Student: The target is a RusA family crossover junction endodeoxyribonuclease from Actinomycetes.

Target sequence: MASVSALPKSITVWVPGRPETQGSTRCFTPQGSRKPVIVHDNRRLEAWRTAVTFVVKHAAHKVRWDTPLDEPVEVVAEFYLQPPKRPRFELPAVKPDLDKLQRAIGDALGNGILKDDSRIVHWDVWKRYGTEPGVKLTLTRLTQKGANE

Starting minibinder: NRKKIKKKIEKLFEELEKFEKKVDKLIKEGDEEEVEEAQKEAKKFHKKMRKKFVKLIEESDDELRKYVKKKMDIFQDKLEDIEDKIDDFLESQ

Predicted structure:
Amino acid sequence: MASVSALPKSITVWVPGRPETQGSTRCFTPQGSRKPVIVHDNRRLEAWRTAVTFVVKHAAHKVRWDTPLDEPVEVVAEFYLQPPKRPRFELPAVKPDLDKLQRAIGDALGNGILKDDSRIVHWDVWKRYGTEPGVKLTLTRLTQKGANE
Amino acid sequence: NRKKIKKKIEKLFEELEKFEKKVDKLIKEGDEEEVEEAQKEAKKFHKKMRKKFVKLIEESDDELRKYVKKKMDIFQDKLEDIEDKIDDFLESQ
């Protein structure tokens, strides 16, 4: 029996862990080397991005999406940070910067989920306090069959 | 320590191979309830392996990290193939 039902247009995942920011490229000449090397600082950032890609790729596989997607997509990202003991505000108007958290997600999705992160045509992002750190991601495919367009 | 991380990865692949053989046997026997339990086990396996590989990446320098990420991709592909076998069997019942 062939199924012609549409694949889900959206997947929603929770990626646990401390959200990391994607920062500046740094250039060093390591001791004993004659060549400078360009490194993105932070093993934590690399681990975070890898966790995001791993979770999203698995969710896409379970709904039978054919990745990498080569179509317009929307990303909704809700970052959850652990609050300090005495938060100044109900919302985390503190580091880490939301745009840098967003950049790390875009880079992770561009690594095998999307053909390129330029396929993201809409972002909806929030930074909130929560009891567990992580990000709730919803990735939505925006290709629609037009009747006469 | 490069050798230590490589040995940890080898053990993870050995666990995956054992899981695959178990799944293949259960499907051959046609035991729907045991295959349903294997489906739940695969979800737990996925979470466990994500945690282990993420930790290994945190412990790796740049050169070793590339190796670990490559192995993680291979591992994920193999686990997804196993999950497909499970899902296909259950959908056919």

Tutor: All the structures and binding outcomes here come from computational prediction, not measurement.

Student: In the first trial, would H46K+E58Y improve the binder?

Tutor: No, a large setback is predicted. In the starting design, our baseline, H46 rests against the target's F54 and H58, and binder E58 against A47. The variant cannot be placed reliably, so its contacts are unknown. Lysine may be a poor substitute for a ring among rings.

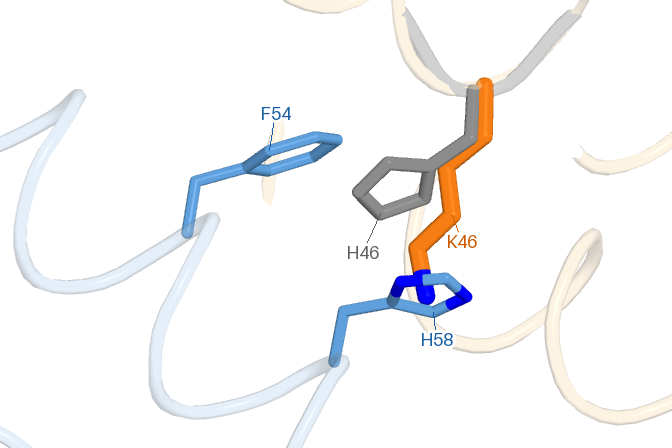
H46K near target F54 and H58, overlaid on the baseline pose, with the old side chain gray, the new orange and target residues blue. The close-ups each come from a single predicted structure, whose polar contacts are dashed; the text follows the consensus of the predictions, so the two can differ.

Student: What would you anticipate from V54E+Q76M?

Tutor: A steep predicted decline, with no dependable pose. Binder V54 covers target A51, while Q76 hydrogen-bonds to the backbone of target F54. Glutamate would bring charge to a nonpolar contact, and methionine cannot replace that bond, so either mutation could hurt.

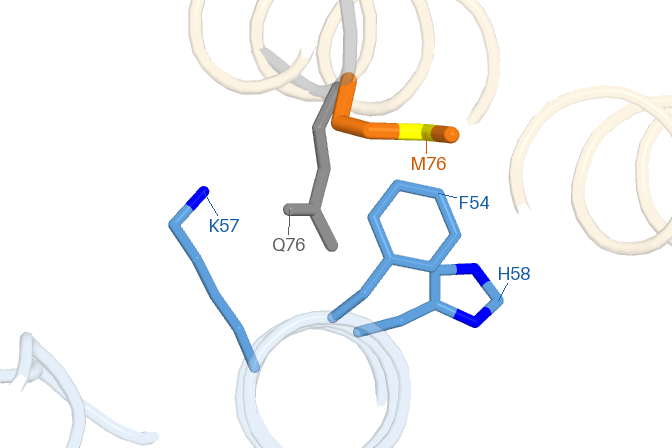
Q76M overlaid on the baseline pose, with target F54, K57 and H58.

Student: Would M72F+E83N be expected to raise or lower predicted binding?

Tutor: Lower it sharply, most likely, leaving the placement uncertain. On binder helix 3, M72 lies against target T50 and F54, and E83 hydrogen-bonds to target H58. A rigid ring may not fit where flexible methionine does, and asparagine may fall short of the histidine.

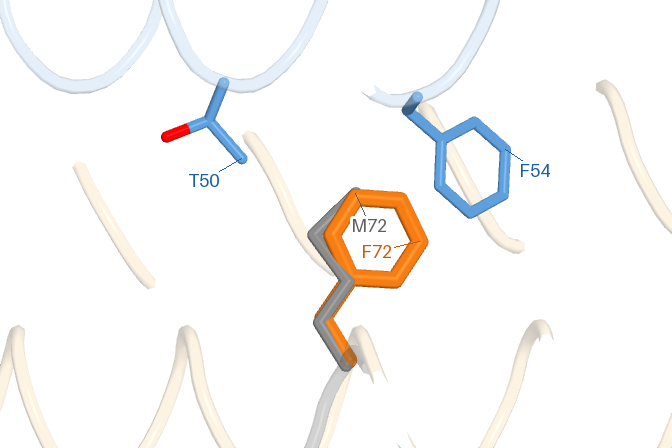
M72F overlaid on the baseline pose, with target T50 and F54.

Student: Would R65E+D87W improve on the baseline?

Tutor: No, it is predicted to be far worse, without a clear pose. Binder R65 sits near the target's like-charged R43, so reversal looks tempting, but it also touches target E46, which could repel glutamate. Tryptophan also gives up the salt bridge from binder D87 to target K62.

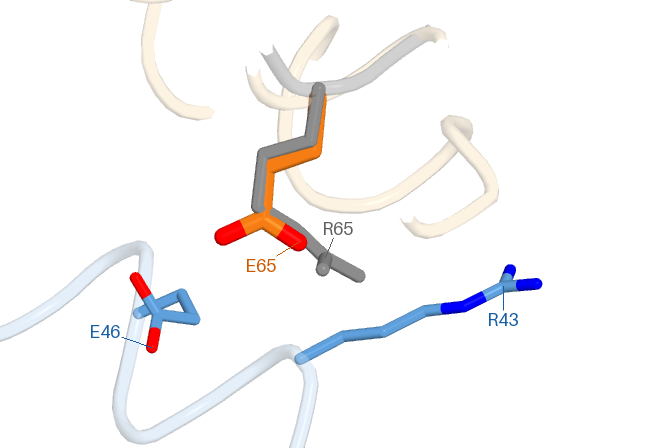
R65E overlaid on the baseline pose, with target R43 and E46.

Student: What outcome would you expect for S60Y+D88L?

Tutor: A decline in predicted binding. S60, in a binder loop, makes a backbone hydrogen bond with target R43, whereas tyrosine only grazes it. Leucine loses binder D88's salt bridge to target R64 and finds no lasting partner. Both polar losses plausibly matter.

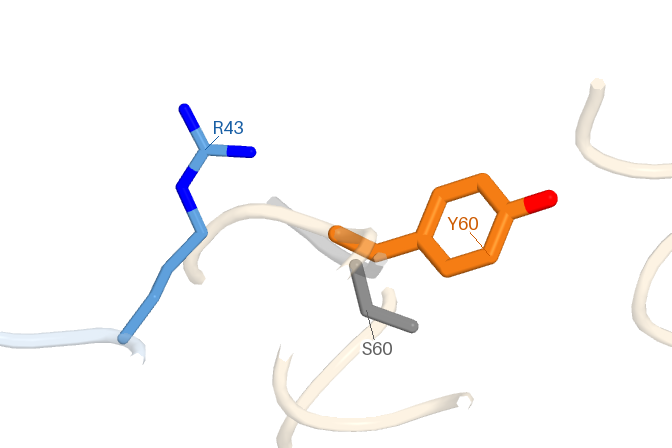
S60Y with target R43.

Student: Does R50P+D84E raise or lower predicted binding?

Tutor: It most likely lowers it a lot. Binder R50 lies against target P16 and F54; proline keeps only F54 and may distort helix 2. Lengthening D84 loses its hydrogen bond to target H61, and binder E80's salt bridge to target K57 also disappears.

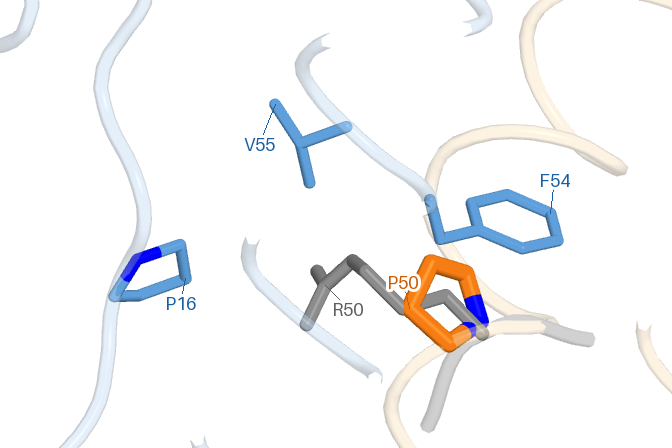
R50P with target P16, F54 and V55.

Student: Would swapping in E83P+D87F help?

Tutor: No, the prediction is a major setback, with no trustworthy pose. The mutations remove the binder's acidic partners for target H58 and K62, and proline probably disrupts helix 3 as well.

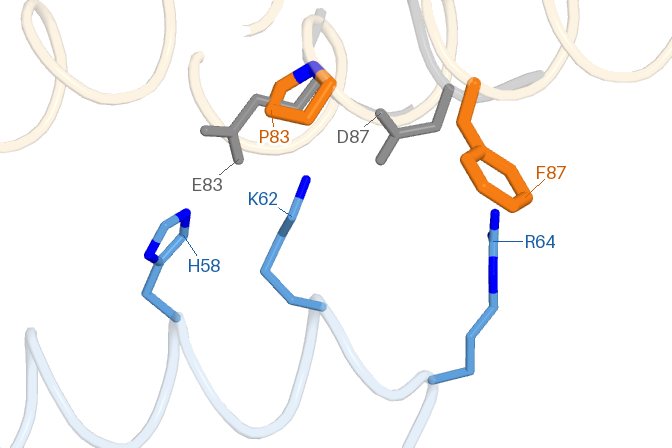
D87F and E83P overlaid on the baseline pose, with target H58, K62 and R64.

Student: And if you tried R65M+E91D?

Tutor: A decline is predicted. Methionine touches target R43 and E46 without the charge repulsion, but the shorter aspartate hardly reaches target R64, where E91 forms a salt bridge. Binder E80's bridge to target K57 goes too. Any benefit from neutralizing R65 seems outweighed.

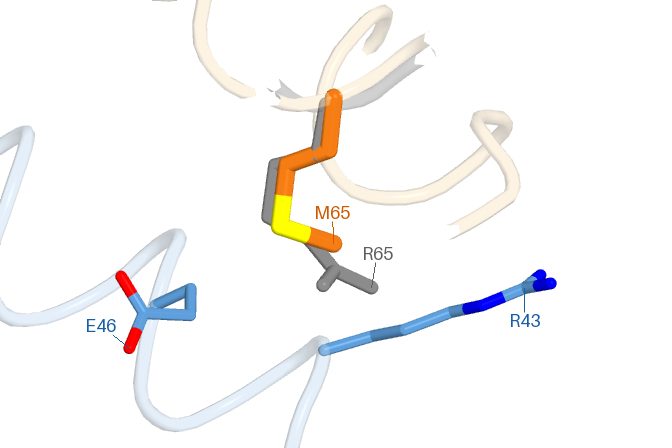
R65M with target R43 and E46.

Student: Which way would R65D+K69H be expected to move binding?

Tutor: Far down, most likely, and the pose is unresolved. Binder K69 forms a salt bridge with target E46, which the shorter, mostly neutral histidine is unlikely to preserve. Aspartate at 65 would add negative charge beside that same glutamate.

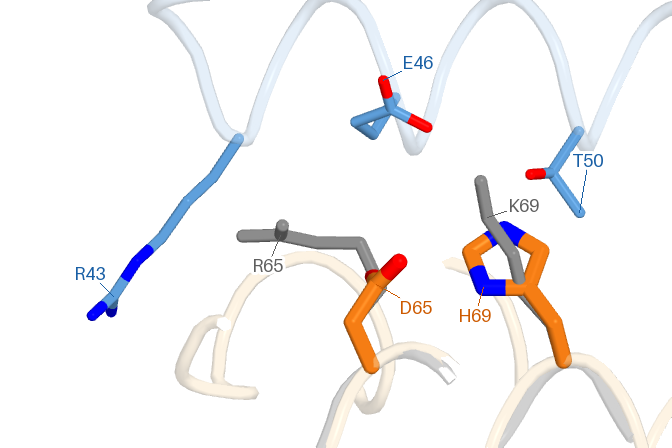
R65D and K69H overlaid on the baseline pose, with target R43, E46 and T50.

Student: Would I57H+E83T be an improvement?

Tutor: No, a large loss is predicted, with no reliable placement. Binder I57 nestles against target E46, A47 and T50, where a polar ring may fit badly. Threonine at 83 is probably too short to bond with target H58.

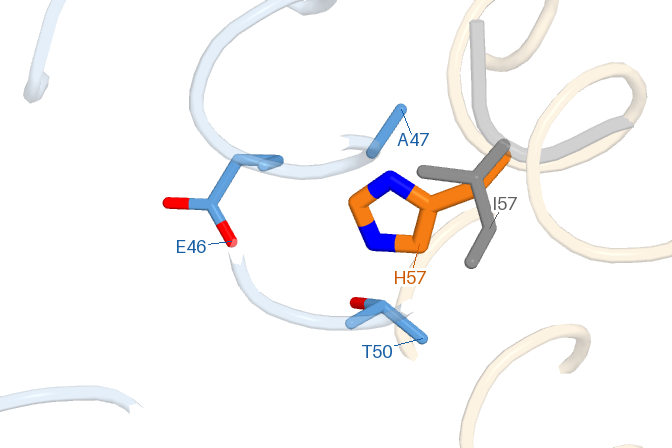
I57H overlaid on the baseline pose, with target E46, A47 and T50.

Student: What would you anticipate for E58R+Q76Y?

Tutor: A severe predicted decline, again without a settled pose. Binder E58 touches target A47, and arginine there would bring positive charge near target R43 and R44. Tyrosine may be too bulky to reproduce Q76's bond to the target's F54 backbone.

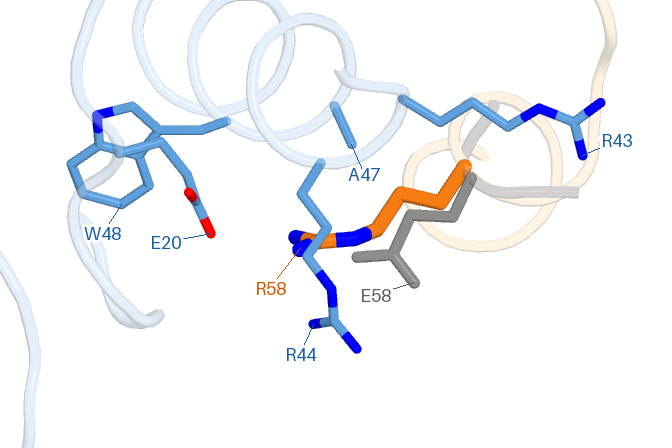
E58R overlaid on the baseline pose, with target E20, R43, R44, A47 and W48.

Student: Should K69E+E83G raise or lower modelled binding?

Tutor: Lower it greatly, by prediction, with the placement in doubt. K69E turns attraction to target E46 into likely repulsion. Glycine leaves no side chain for target H58 and tends to loosen helices.

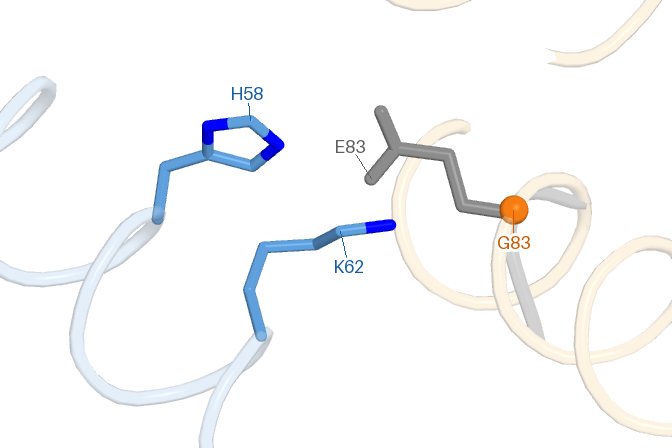
E83G overlaid on the baseline pose, with target H58 and K62.

Student: Would D61S+D62K improve our binder?

Tutor: Yes, an improvement is predicted, and it becomes the baseline. Serine drops binder D61's faint contact with target R43. At the start of helix 3, D62 has no steady partner, while lysine brushes target D41. Elsewhere, salt bridges appear from binder R65 to target E46 and from binder D84 to target R64. Less negative charge near target D41 and E46 may help the binder settle, though neither mutation is isolated.

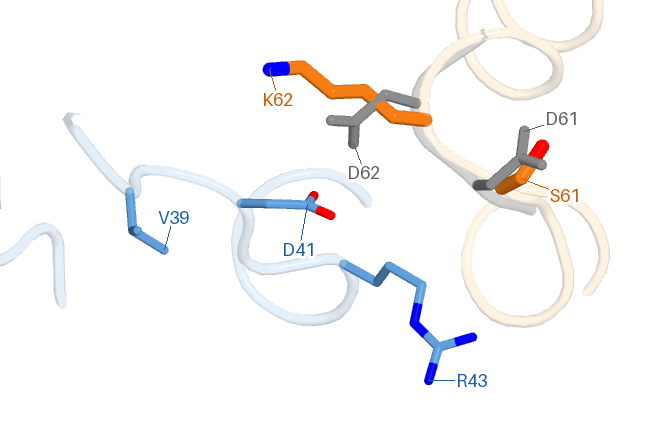
D62K and D61S with target V39, D41 and R43.

Student: What would you expect from K48Y+E80F?

Tutor: A predicted improvement, so both are carried forward. Binder position 48 makes no steady target contact before or after. Phenylalanine gives up E80's salt bridge but lies against target K57, H58 and H61, while binder Q76 loses touch with K57. The ring may suit the histidines and the lysine's hydrocarbon stem, although Y48 could contribute indirectly.

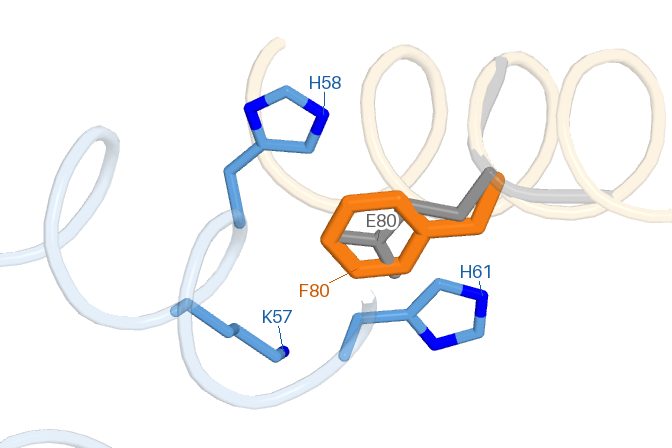
E80F with target K57, H58 and H61.

Student: Would M49A+I57V raise or lower predicted binding?

Tutor: Raise it, most likely, and this is the new baseline. Binder M49 has no lasting contact, and alanine just skims target F54. Valine keeps isoleucine's contacts with target E46, A47 and T50. Binder V54 now reaches target A47 and E59 gains a backbone hydrogen bond with target R43, though R65 no longer leans on R43. Smaller side chains may let helix 2 sit closer.

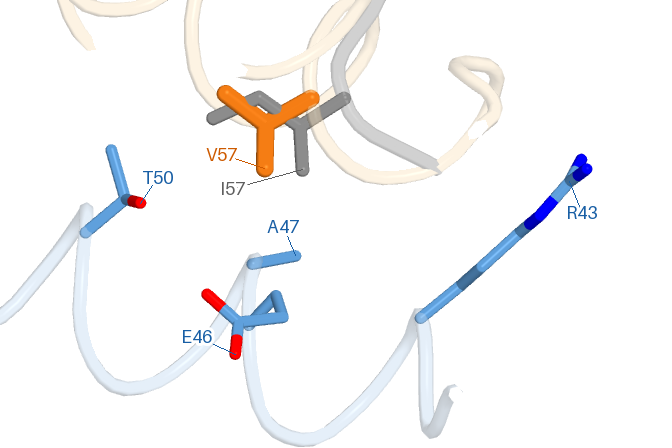
I57V with target R43, E46, A47 and T50.

Student: Would V54I+V57L improve on that baseline?

Tutor: No, it is predicted to be a lateral change, so the baseline stays. Isoleucine adds target T50 to its A47 and A51 contacts, while leucine loses target E46. Binder H46 and E59 lose their hydrogen bonds to target H58 and R43, and D77 its salt bridge to target K57. The gain and losses may cancel.

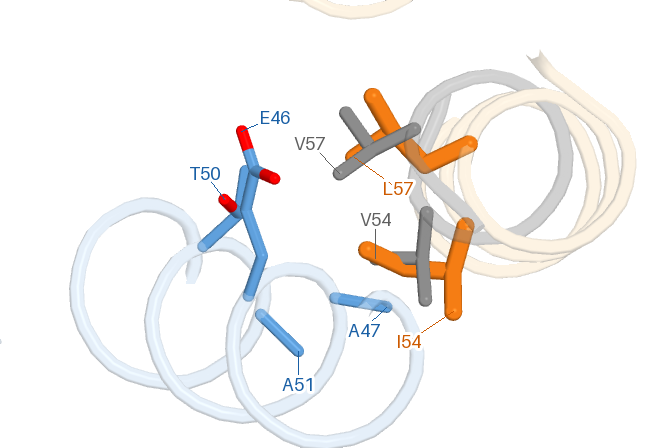
V54I and V57L with target E46, A47, T50 and A51.

Student: Which design is best overall?

Tutor: The one carrying K48Y+M49A+I57V+D61S+D62K+E80F, with a confidently modelled interface and far better predicted binding than the start.

Final sequence: NRKKIKKKIEKLFEELEKFEKKVDKLIKEGDEEEVEEAQKEAKKFHKYARKKFVKLVEESSKELRKYVKKKMDIFQDKLFDIEDKIDDFLESQ

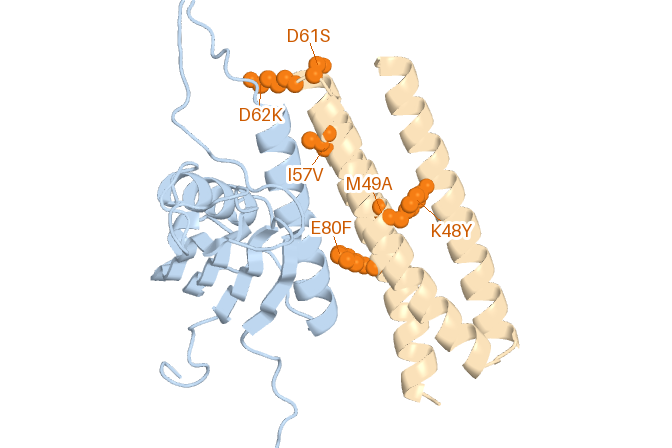
The final complex, target pale blue and binder pale orange, with side chains that differ from the start as orange spheres.

Student: So what does this target want from a binder?

Tutor: The predictions favor two helices lying along the target's helix from R43 to K62. Compact aliphatic residues at binder 54 and 57 cover target A47, T50 and A51, while binder H46, R50, M72 and Q76 surround target F54, with Q76 bonding to its backbone. An aromatic ring at binder 80 suits target K57, H58 and H61.

Around that core, they favor matched charges: binder R65 and K69 toward target D41 and E46, and acidic D77, E83, D84, D87 and D88 toward target K57, H58, H61, K62 and R64. Binder E59 and S60 hold target R43 through backbone hydrogen bonds.

They disfavor helical prolines, acids facing target E46, polar residues at binder 54 or 57, and replacing binder E58, Q76 or E83. Since every trial pairs mutations, each of these single-position lessons remains an inference.